# Nanobody variants against a helical face of ClpS

The nanobody covered a mostly helical surface of ClpS, the bacterial adapter protein of the ATP-dependent Clp protease. That surface combined exposed methionine, leucine and isoleucine side chains with polar and charged ones. All structures and binding effects described here were computed, and none was measured.

Target sequence: MGKNSTGSQSENLTVDQHKEKLQPPSMYKVLLNNDDYTPMEFVIDVLQKFFSYDIERATQLMLTVHYQGKAICGVFSAEVAETKVVQVNRYARENEHPLLCTLEKA

Starting nanobody: EVQLVESGGGVVQPGGSLRLSCAASGFTDDDYLQAWYRQAAGIERELIASISRKGIMYYVDSVKGRFTISRDNSENTMYLQMNSLRAEDTGLYYCARIRNRGGLQFYWGQGTLVTVSS

Modelled complex:
Amino acid sequence: MGKNSTGSQSENLTVDQHKEKLQPPSMYKVLLNNDDYTPMEFVIDVLQKFFSYDIERATQLMLTVHYQGKAICGVFSAEVAETKVVQVNRYARENEHPLLCTLEKA
Amino acid sequence: EVQLVESGGGVVQPGGSLRLSCAASGFTDDDYLQAWYRQAAGIERELIASISRKGIMYYVDSVKGRFTISRDNSENTMYLQMNSLRAEDTGLYYCARIRNRGGLQFYWGQGTLVTVSS
């Protein structure tokens, strides 16, 4: 995105800019889903590396994934959430784990 | 040798209350996440509540507002106050300590039975 325009108004022409349906940006939950093969310590690593949790909170969230099937790792804008999902899934596959990160509308 | 011992289980009518205790011994520090798990017949053990060293609490949705986890570090004891008990709360209740320092390590109690008769 280039420089913002700096208004210099020698004429006061008011242009009605009709922006159709301005809405707040949609927010998305990013989730980790349990599986029978991904080690618990790898899930903790993911939580610390991609979601900035300290080890105590990452451990608590990992236990939620493991025993409750899934957990919300954060809520982000659509673009950020999609990036997190891609990064986590790629990292998991690079480490030969089936861990699945998904998103859903908040 | 470390040990966790649950107590306080029993038979109670629906709507009743029980308070479970988990006494710990042999642990040399407090660097543990502490948790309650429940296992009903034919079902895998489920995490129902946890409390971090810093006091951050988690509850599964089915017990929120009815169960309260707490601890008294001076007595090395964790508690689960269970109110408004339902038949589906019947099961074996385990306390656990989880350490994550140089590797993830679980310590389990032996379980205390809670029966909510309908």

Residues are numbered sequentially along each chain, not by an antibody scheme. Each trial was made on the running best, initially the starting nanobody, and compared with it. Swaps were carried forward only where stated.

1. Ser52→Asn in CDR2 and Ile98→Trp in CDR3 were together predicted to impair binding. Ser52 had rested against target Glu56, and Ile98 against target Leu63. The variant could not be placed reliably on ClpS. Both replacements were larger, so crowding was plausible, but neither could be blamed individually.

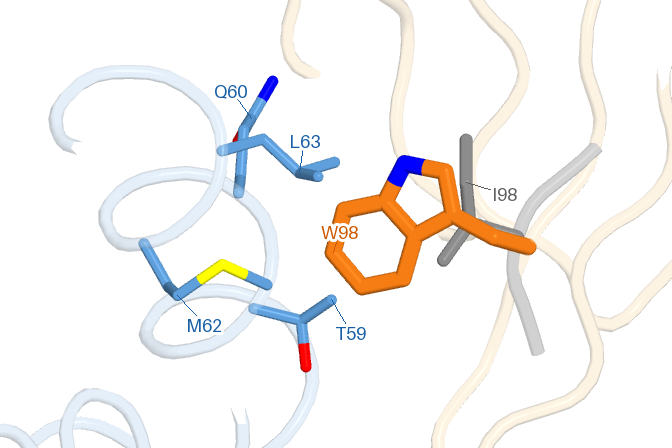
Ile98→Trp overlaid on the earlier pose, with the old side chain gray, the new one orange and target Thr59, Gln60, Met62 and Leu63 blue. Throughout, dashed lines are the polar contacts of just the one model drawn; a bond that most other predictions lack is treated as absent in the text.

2. With Arg53→Tyr in CDR2 and Phe106→Tyr in CDR3, predicted affinity was lower. Arg53 had formed a salt bridge and a backbone hydrogen bond with target Glu56, while Phe106 lay against target Met40 and Leu63. The new geometry was uncertain. Losing the charge or bringing a hydroxyl to a nonpolar patch could each have been costly.

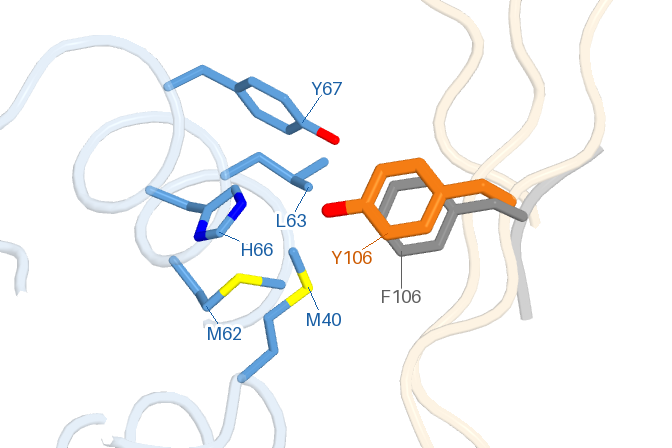
Phe106→Tyr on the earlier pose, near target Met40, Leu63 and Tyr67.

3. Ser52→Lys alone was computed to be unfavorable. Serine had touched target Glu56, whose carboxylate might seem a natural partner for lysine, yet no dependable binding arrangement emerged. The position probably lacked room for a long side chain, even one of complementary charge.

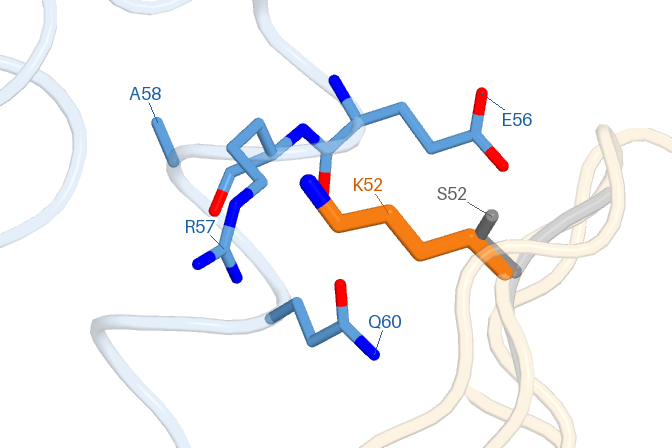
Ser52→Lys on the earlier pose, beside target Glu56, Arg57 and Gln60.

4. After Leu104→Tyr in CDR3, the modelled interaction got weaker. Leucine had nestled among target Met40, Glu41 and Met62, with a backbone hydrogen bond to Glu41. Tyrosine's contacts were unresolved, but its long, rigid ring may have fitted this patch less well than a branched aliphatic group.

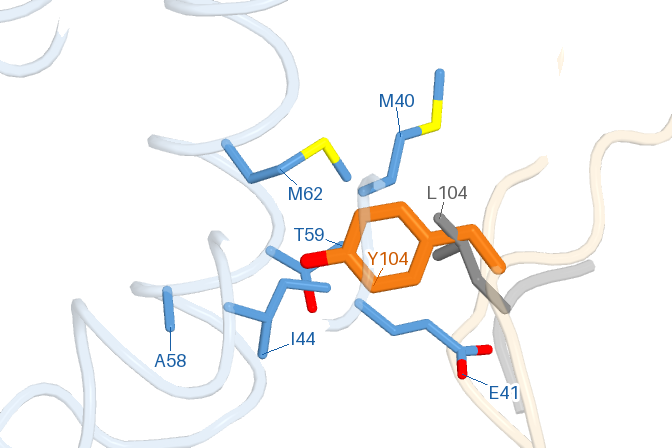
Leu104→Tyr on the earlier pose, among target Met40, Glu41, Ile44 and Met62.

5. Pairing Leu33→His in CDR1 with Ile98→Met was predicted to weaken binding. Both original residues had touched target Leu63, and Leu33 also met target Thr59 and Gln60. The variant's placement was unclear. A polar ring, a more flexible chain or both may have disturbed this shared packing.

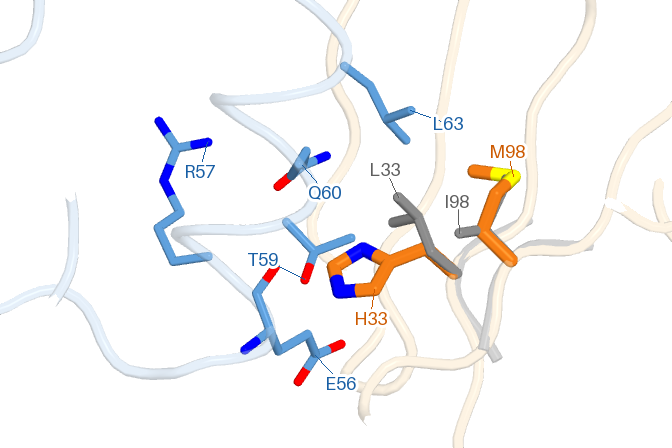
Leu33→His and Ile98→Met on the earlier pose, facing target Thr59, Gln60 and Leu63.

6. Ser52→Arg with Leu104→Gly lowered predicted affinity. No trustworthy complex was available to show the new contacts. Arginine may have crowded the spot where serine met target Glu56, while glycine removed the side chain that had covered target Met40 and Met62. Their effects could not be separated.

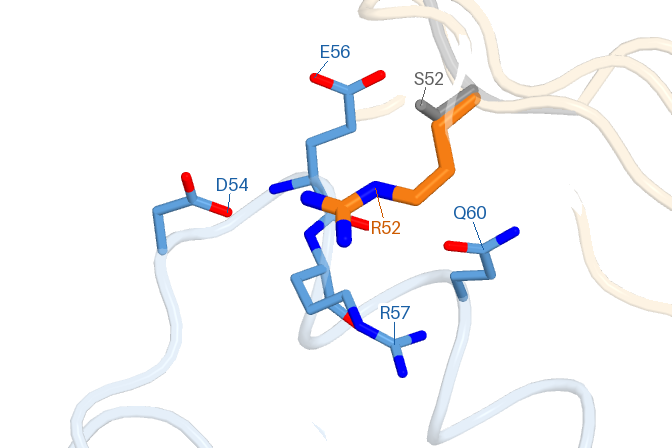
Ser52→Arg on the earlier pose, near target Asp54, Glu56 and Arg57.

7. Asp29→Ser in CDR1, combined with Phe106→Tyr, was computed to be unfavorable. Asp29 had made no lasting contact with ClpS, whereas Phe106 had leaned on target Met40 and Leu63. As in trial 2, the binding mode became uncertain. The shared tyrosine was the likelier cause, though it was never tested alone.

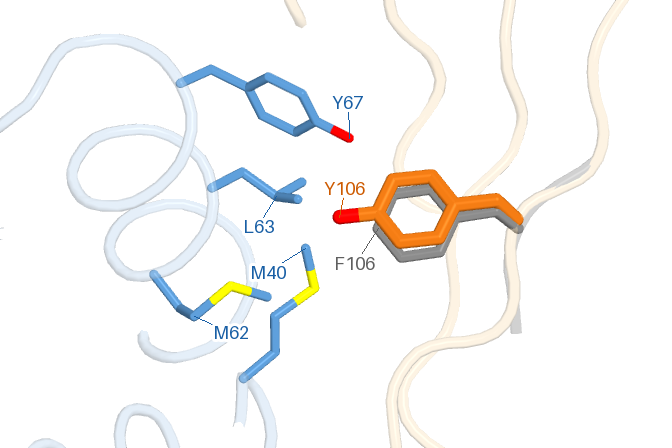
Phe106→Tyr on the earlier pose, with target Met40, Met62, Leu63 and Tyr67.

8. The single swap Ile98→Phe was predicted to impair binding. Isoleucine had packed against target Leu63, and the variant found no well-defined position. Since phenylalanine is also hydrophobic, size or shape seemed to matter here as well.

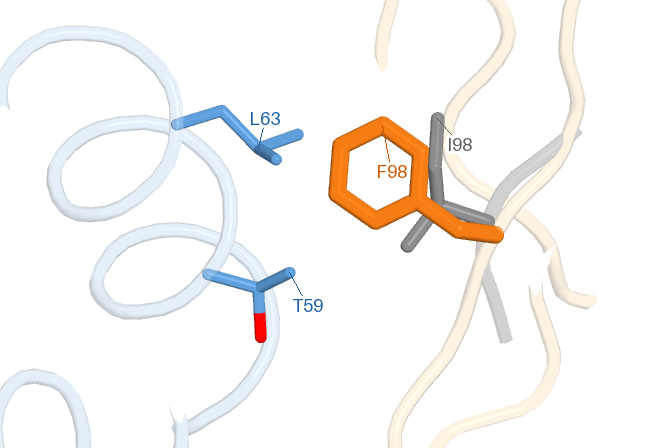
Ile98→Phe on the earlier pose, opposite target Thr59 and Leu63.

9. Ile56→Tyr in CDR2 was predicted to improve binding. Like isoleucine, tyrosine lay against target Arg57 and made a backbone hydrogen bond to target Gln60. The unchanged partners left the gain unexplained, although an aromatic face may suit arginine's flat, charged group better than an aliphatic chain does. This variant became the running best.

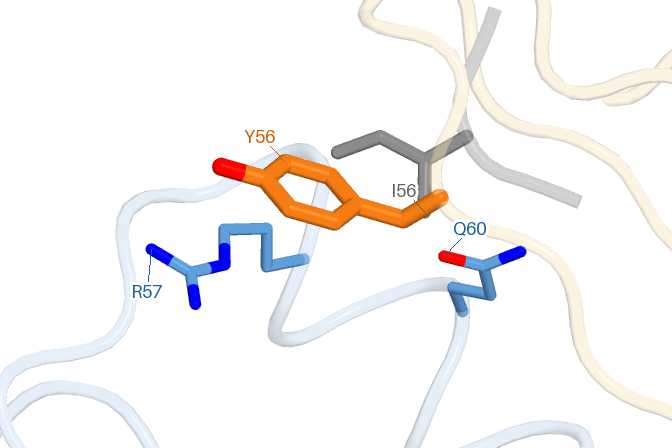
Ile56→Tyr with target Arg57 and Gln60.

10. Phe106→His left predicted affinity about the same. Phenylalanine had contacted target Leu63 in the running best, whereas histidine packed against target Tyr67 and hydrogen-bonded to it. The new contacts may have offset the lost one, but the nanobody also sat differently, which complicated the comparison. Phe106 was retained.

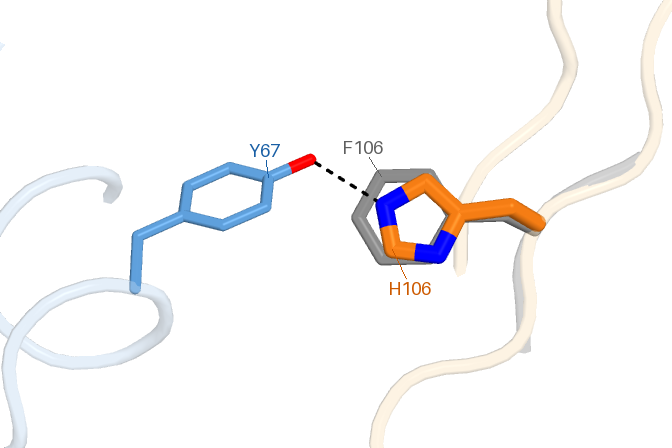
Phe106→His beside target Tyr67, with the old binder overlaid on the new pose.

11. With Phe106→Gln, the modelled interaction got much weaker. The ring that had met target Leu63 was gone, and no reliable placement remained. Since polar histidine had been tolerated, losing a flat ring seemed a better explanation than polarity alone, though the tyrosine pairs cautioned that not every ring need fit.

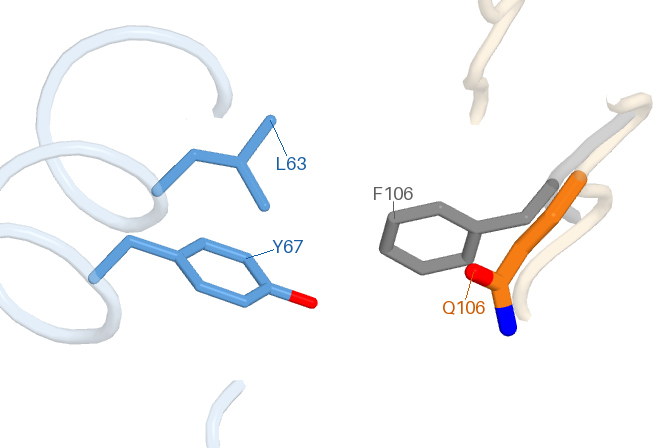
Phe106→Gln on the earlier pose, near target Leu63 and Tyr67.

12. Tyr56→Trp was computed to be roughly neutral. Tryptophan preserved the packing against target Arg57 and the backbone hydrogen bond to target Gln60. This fitted a preference for an aromatic face, with no evident benefit from a larger one. Tyr56 stayed.

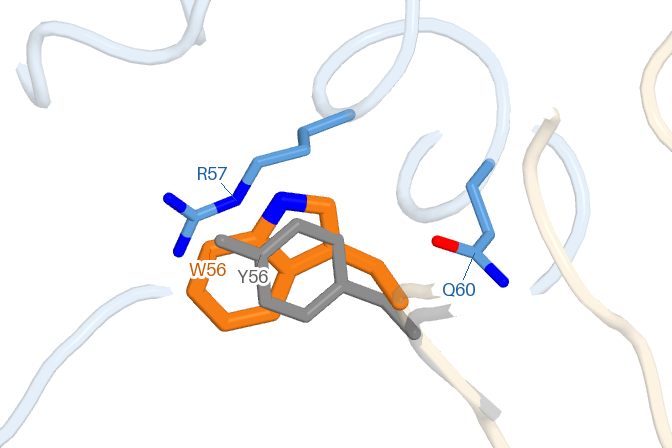
Tyr56→Trp with target Arg57 and Gln60.

13. Asn100→Leu in CDR3 was predicted to strengthen binding greatly. Asparagine had touched target Ile55 and hydrogen-bonded to target Thr59, while leucine packed against target Glu56 and Thr59. Elsewhere, binder Tyr56, Leu104 and Phe106 gained packing with target Glu56, Glu41 and Met40, respectively. A nonpolar side chain may have seated the loops more snugly, outweighing the lost hydrogen bond. Leu100 joined Tyr56 in the running best.

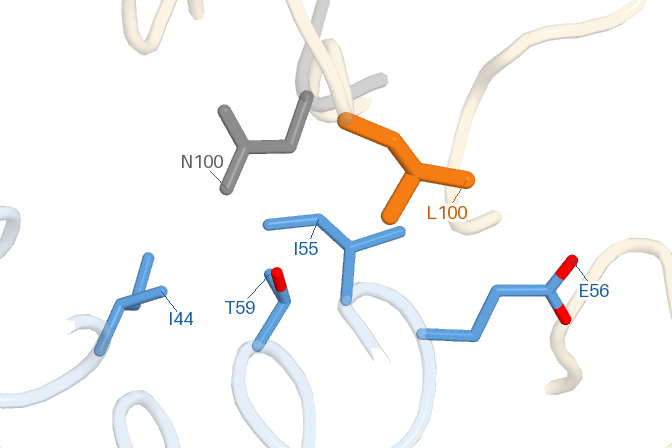
Asn100→Leu with target Ile44, Ile55, Glu56 and Thr59.

14. For Lys54→His in CDR2 together with Leu104→Lys, predicted affinity was far lower. Lys54 had formed a salt bridge with target Asp54 and contacted target Glu56, and Leu104 had sat among target Met40, Glu41 and Ile44. The variant could not be positioned with confidence. Removing a paired charge and putting another beside nonpolar residues were both plausible penalties.

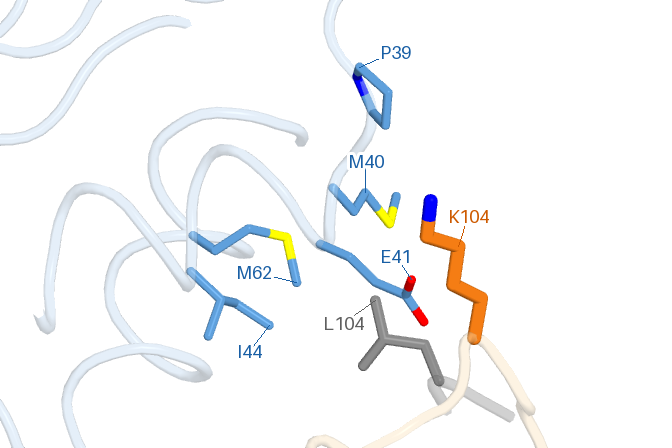
Leu104→Lys on the earlier pose, among target Met40, Glu41 and Ile44.

15. Lys54→His by itself was computed to be strongly unfavorable. Histidine still touched and hydrogen-bonded to target Glu56, but the salt bridge to target Asp54 disappeared. Target Glu56 also lost its backbone hydrogen bond with binder Arg53 and its packing with binder Tyr56. Lysine's reach and charge probably anchored CDR2 in a way that shorter, mostly neutral histidine could not.

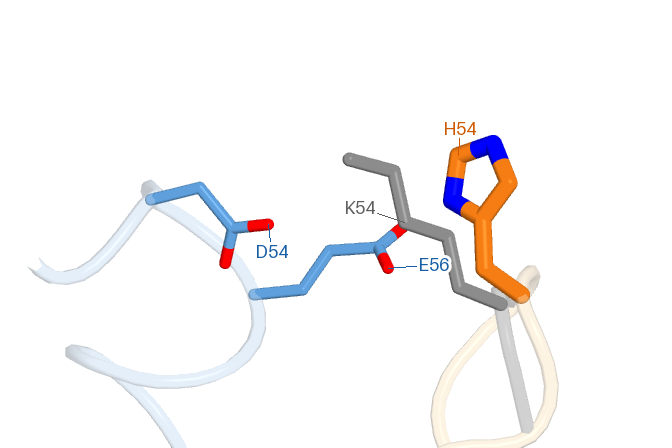
Lys54→His with target Asp54 and Glu56.

16. Ile98→Arg was predicted to impair binding severely. Isoleucine's contact with target Leu63 gave way to an ill-defined complex. A long, charged side chain was presumably hard to accommodate against leucine. Together with the earlier swaps here, this suggested a site suited to a compact, branched hydrocarbon.

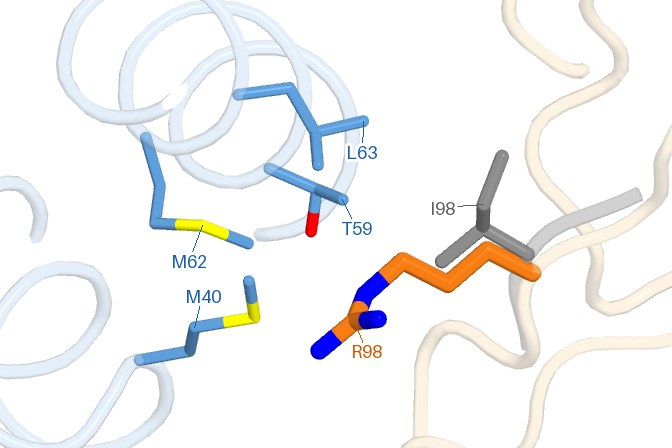
Ile98→Arg with target Met40, Thr59, Met62 and Leu63.

17. With Tyr32→Ile in CDR1 and Gly103→Phe in CDR3, the modelled interaction got stronger. Tyr32 had lacked a consistent target contact, whereas isoleucine packed against target Thr59. Position 103 only grazed target Glu41 before and after. Meanwhile, binder Arg53 lost its salt bridge to target Glu56, and binder Leu100 lost its packing with target Glu56 and Thr59. The new isoleucine contact may have helped, but neither swap was isolated. Both were carried forward.

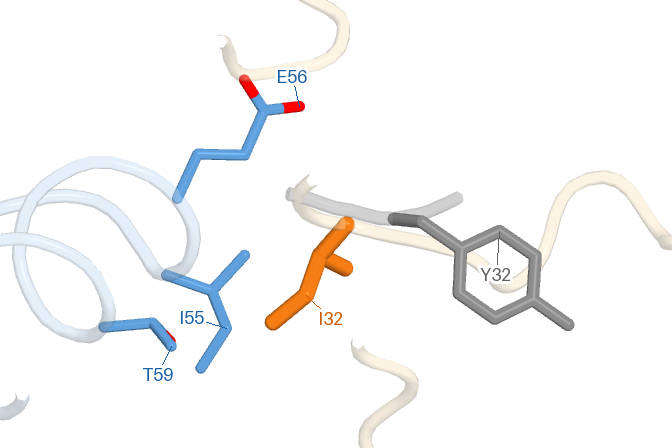
Tyr32→Ile with target Ile55, Glu56 and Thr59.

18. Ser52→Arg plus Phe103→Glu was predicted to weaken binding sharply. Ser52 had both touched and hydrogen-bonded to target Glu56, while Phe103 had only brushed target Glu41. The new contacts could not be established. Crowding at position 52 would fit the earlier trials, but repulsion between the new glutamate and target Glu41 could also have contributed.

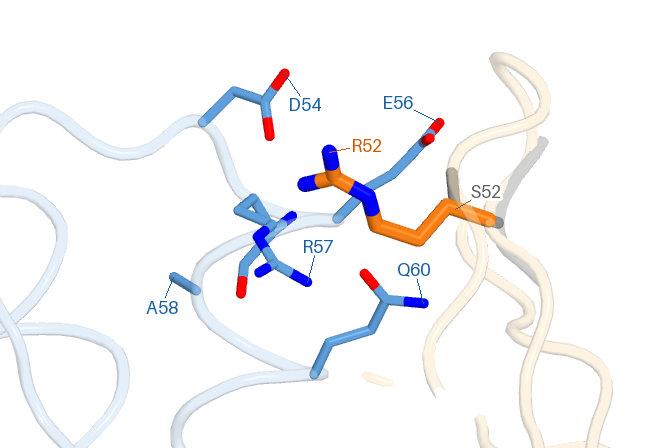
Ser52→Arg on the earlier pose, beside target Asp54, Glu56 and Gln60.

19. Leu33→Val gave lower predicted affinity. The shorter valine still met target Thr59 and Gln60, but contacts shifted elsewhere. Binder Leu47 and Val60 gained contacts with target Gln68, as did binder Ile98 with target Leu63. Binder Tyr37 lost its hydrogen bond to target Tyr67, and binder Tyr56 lost its hydrogen bond to target Asp54 and its packing with target Glu56. Leucine's extra length may have supported a better overall seating, and it was retained.

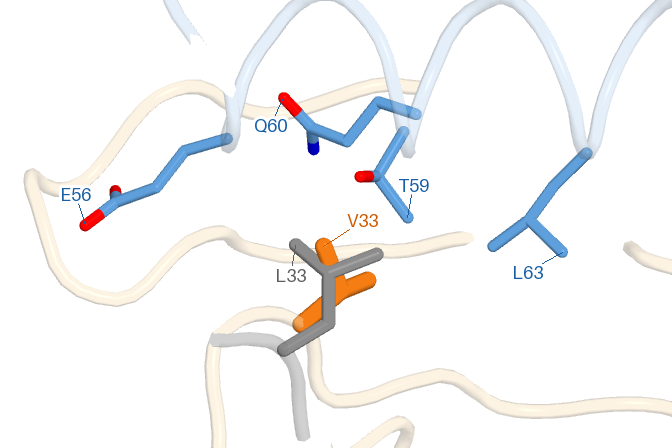
Leu33→Val with target Glu56, Thr59, Gln60 and Leu63.

The overall best design came from trial 17 and carried Tyr32→Ile, Ile56→Tyr, Asn100→Leu and Gly103→Phe. Its predicted binding was far stronger than that of the starting nanobody, and its interface was modelled with confidence.

Final nanobody: EVQLVESGGGVVQPGGSLRLSCAASGFTDDDILQAWYRQAAGIERELIASISRKGYMYYVDSVKGRFTISRDNSENTMYLQMNSLRAEDTGLYYCARIRLRGFLQFYWGQGTLVTVSS

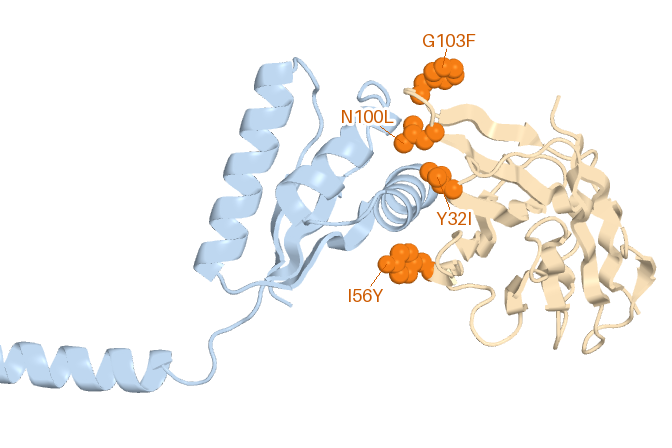
The whole final complex, with ClpS pale blue, the nanobody pale orange and the side chains that differ from the start as orange spheres.

Against the charged stretch of target Asp54, Glu56 and Arg57, the predictions favored a small serine at binder position 52, a salt-bridging lysine at 54 and an aromatic ring at 56, either tyrosine or tryptophan. Around target Ile55, Thr59 and Gln60, they favored aliphatic side chains: leucine at binder positions 33 and 100, and isoleucine at 32, which was tested only alongside Phe103.

On the nonpolar patch of target Met40, Ile44 and Leu63, the predictions favored binder Leu104 and Phe106, with histidine tolerated at 106 in a different pose. Binder Ile98 was also preferred, although its contact with target Leu63 was absent from the final model. Framework Tyr37 and Leu47 covered target Tyr67, and binder Ser50 hydrogen-bonded to target Gln60, but these positions were never varied.

The predictions argued against long side chains at binder position 52, bulky or charged ones at 98, shortening Leu33, giving up the charge of Lys54, and placing tyrosine at 104 or glutamine at 106.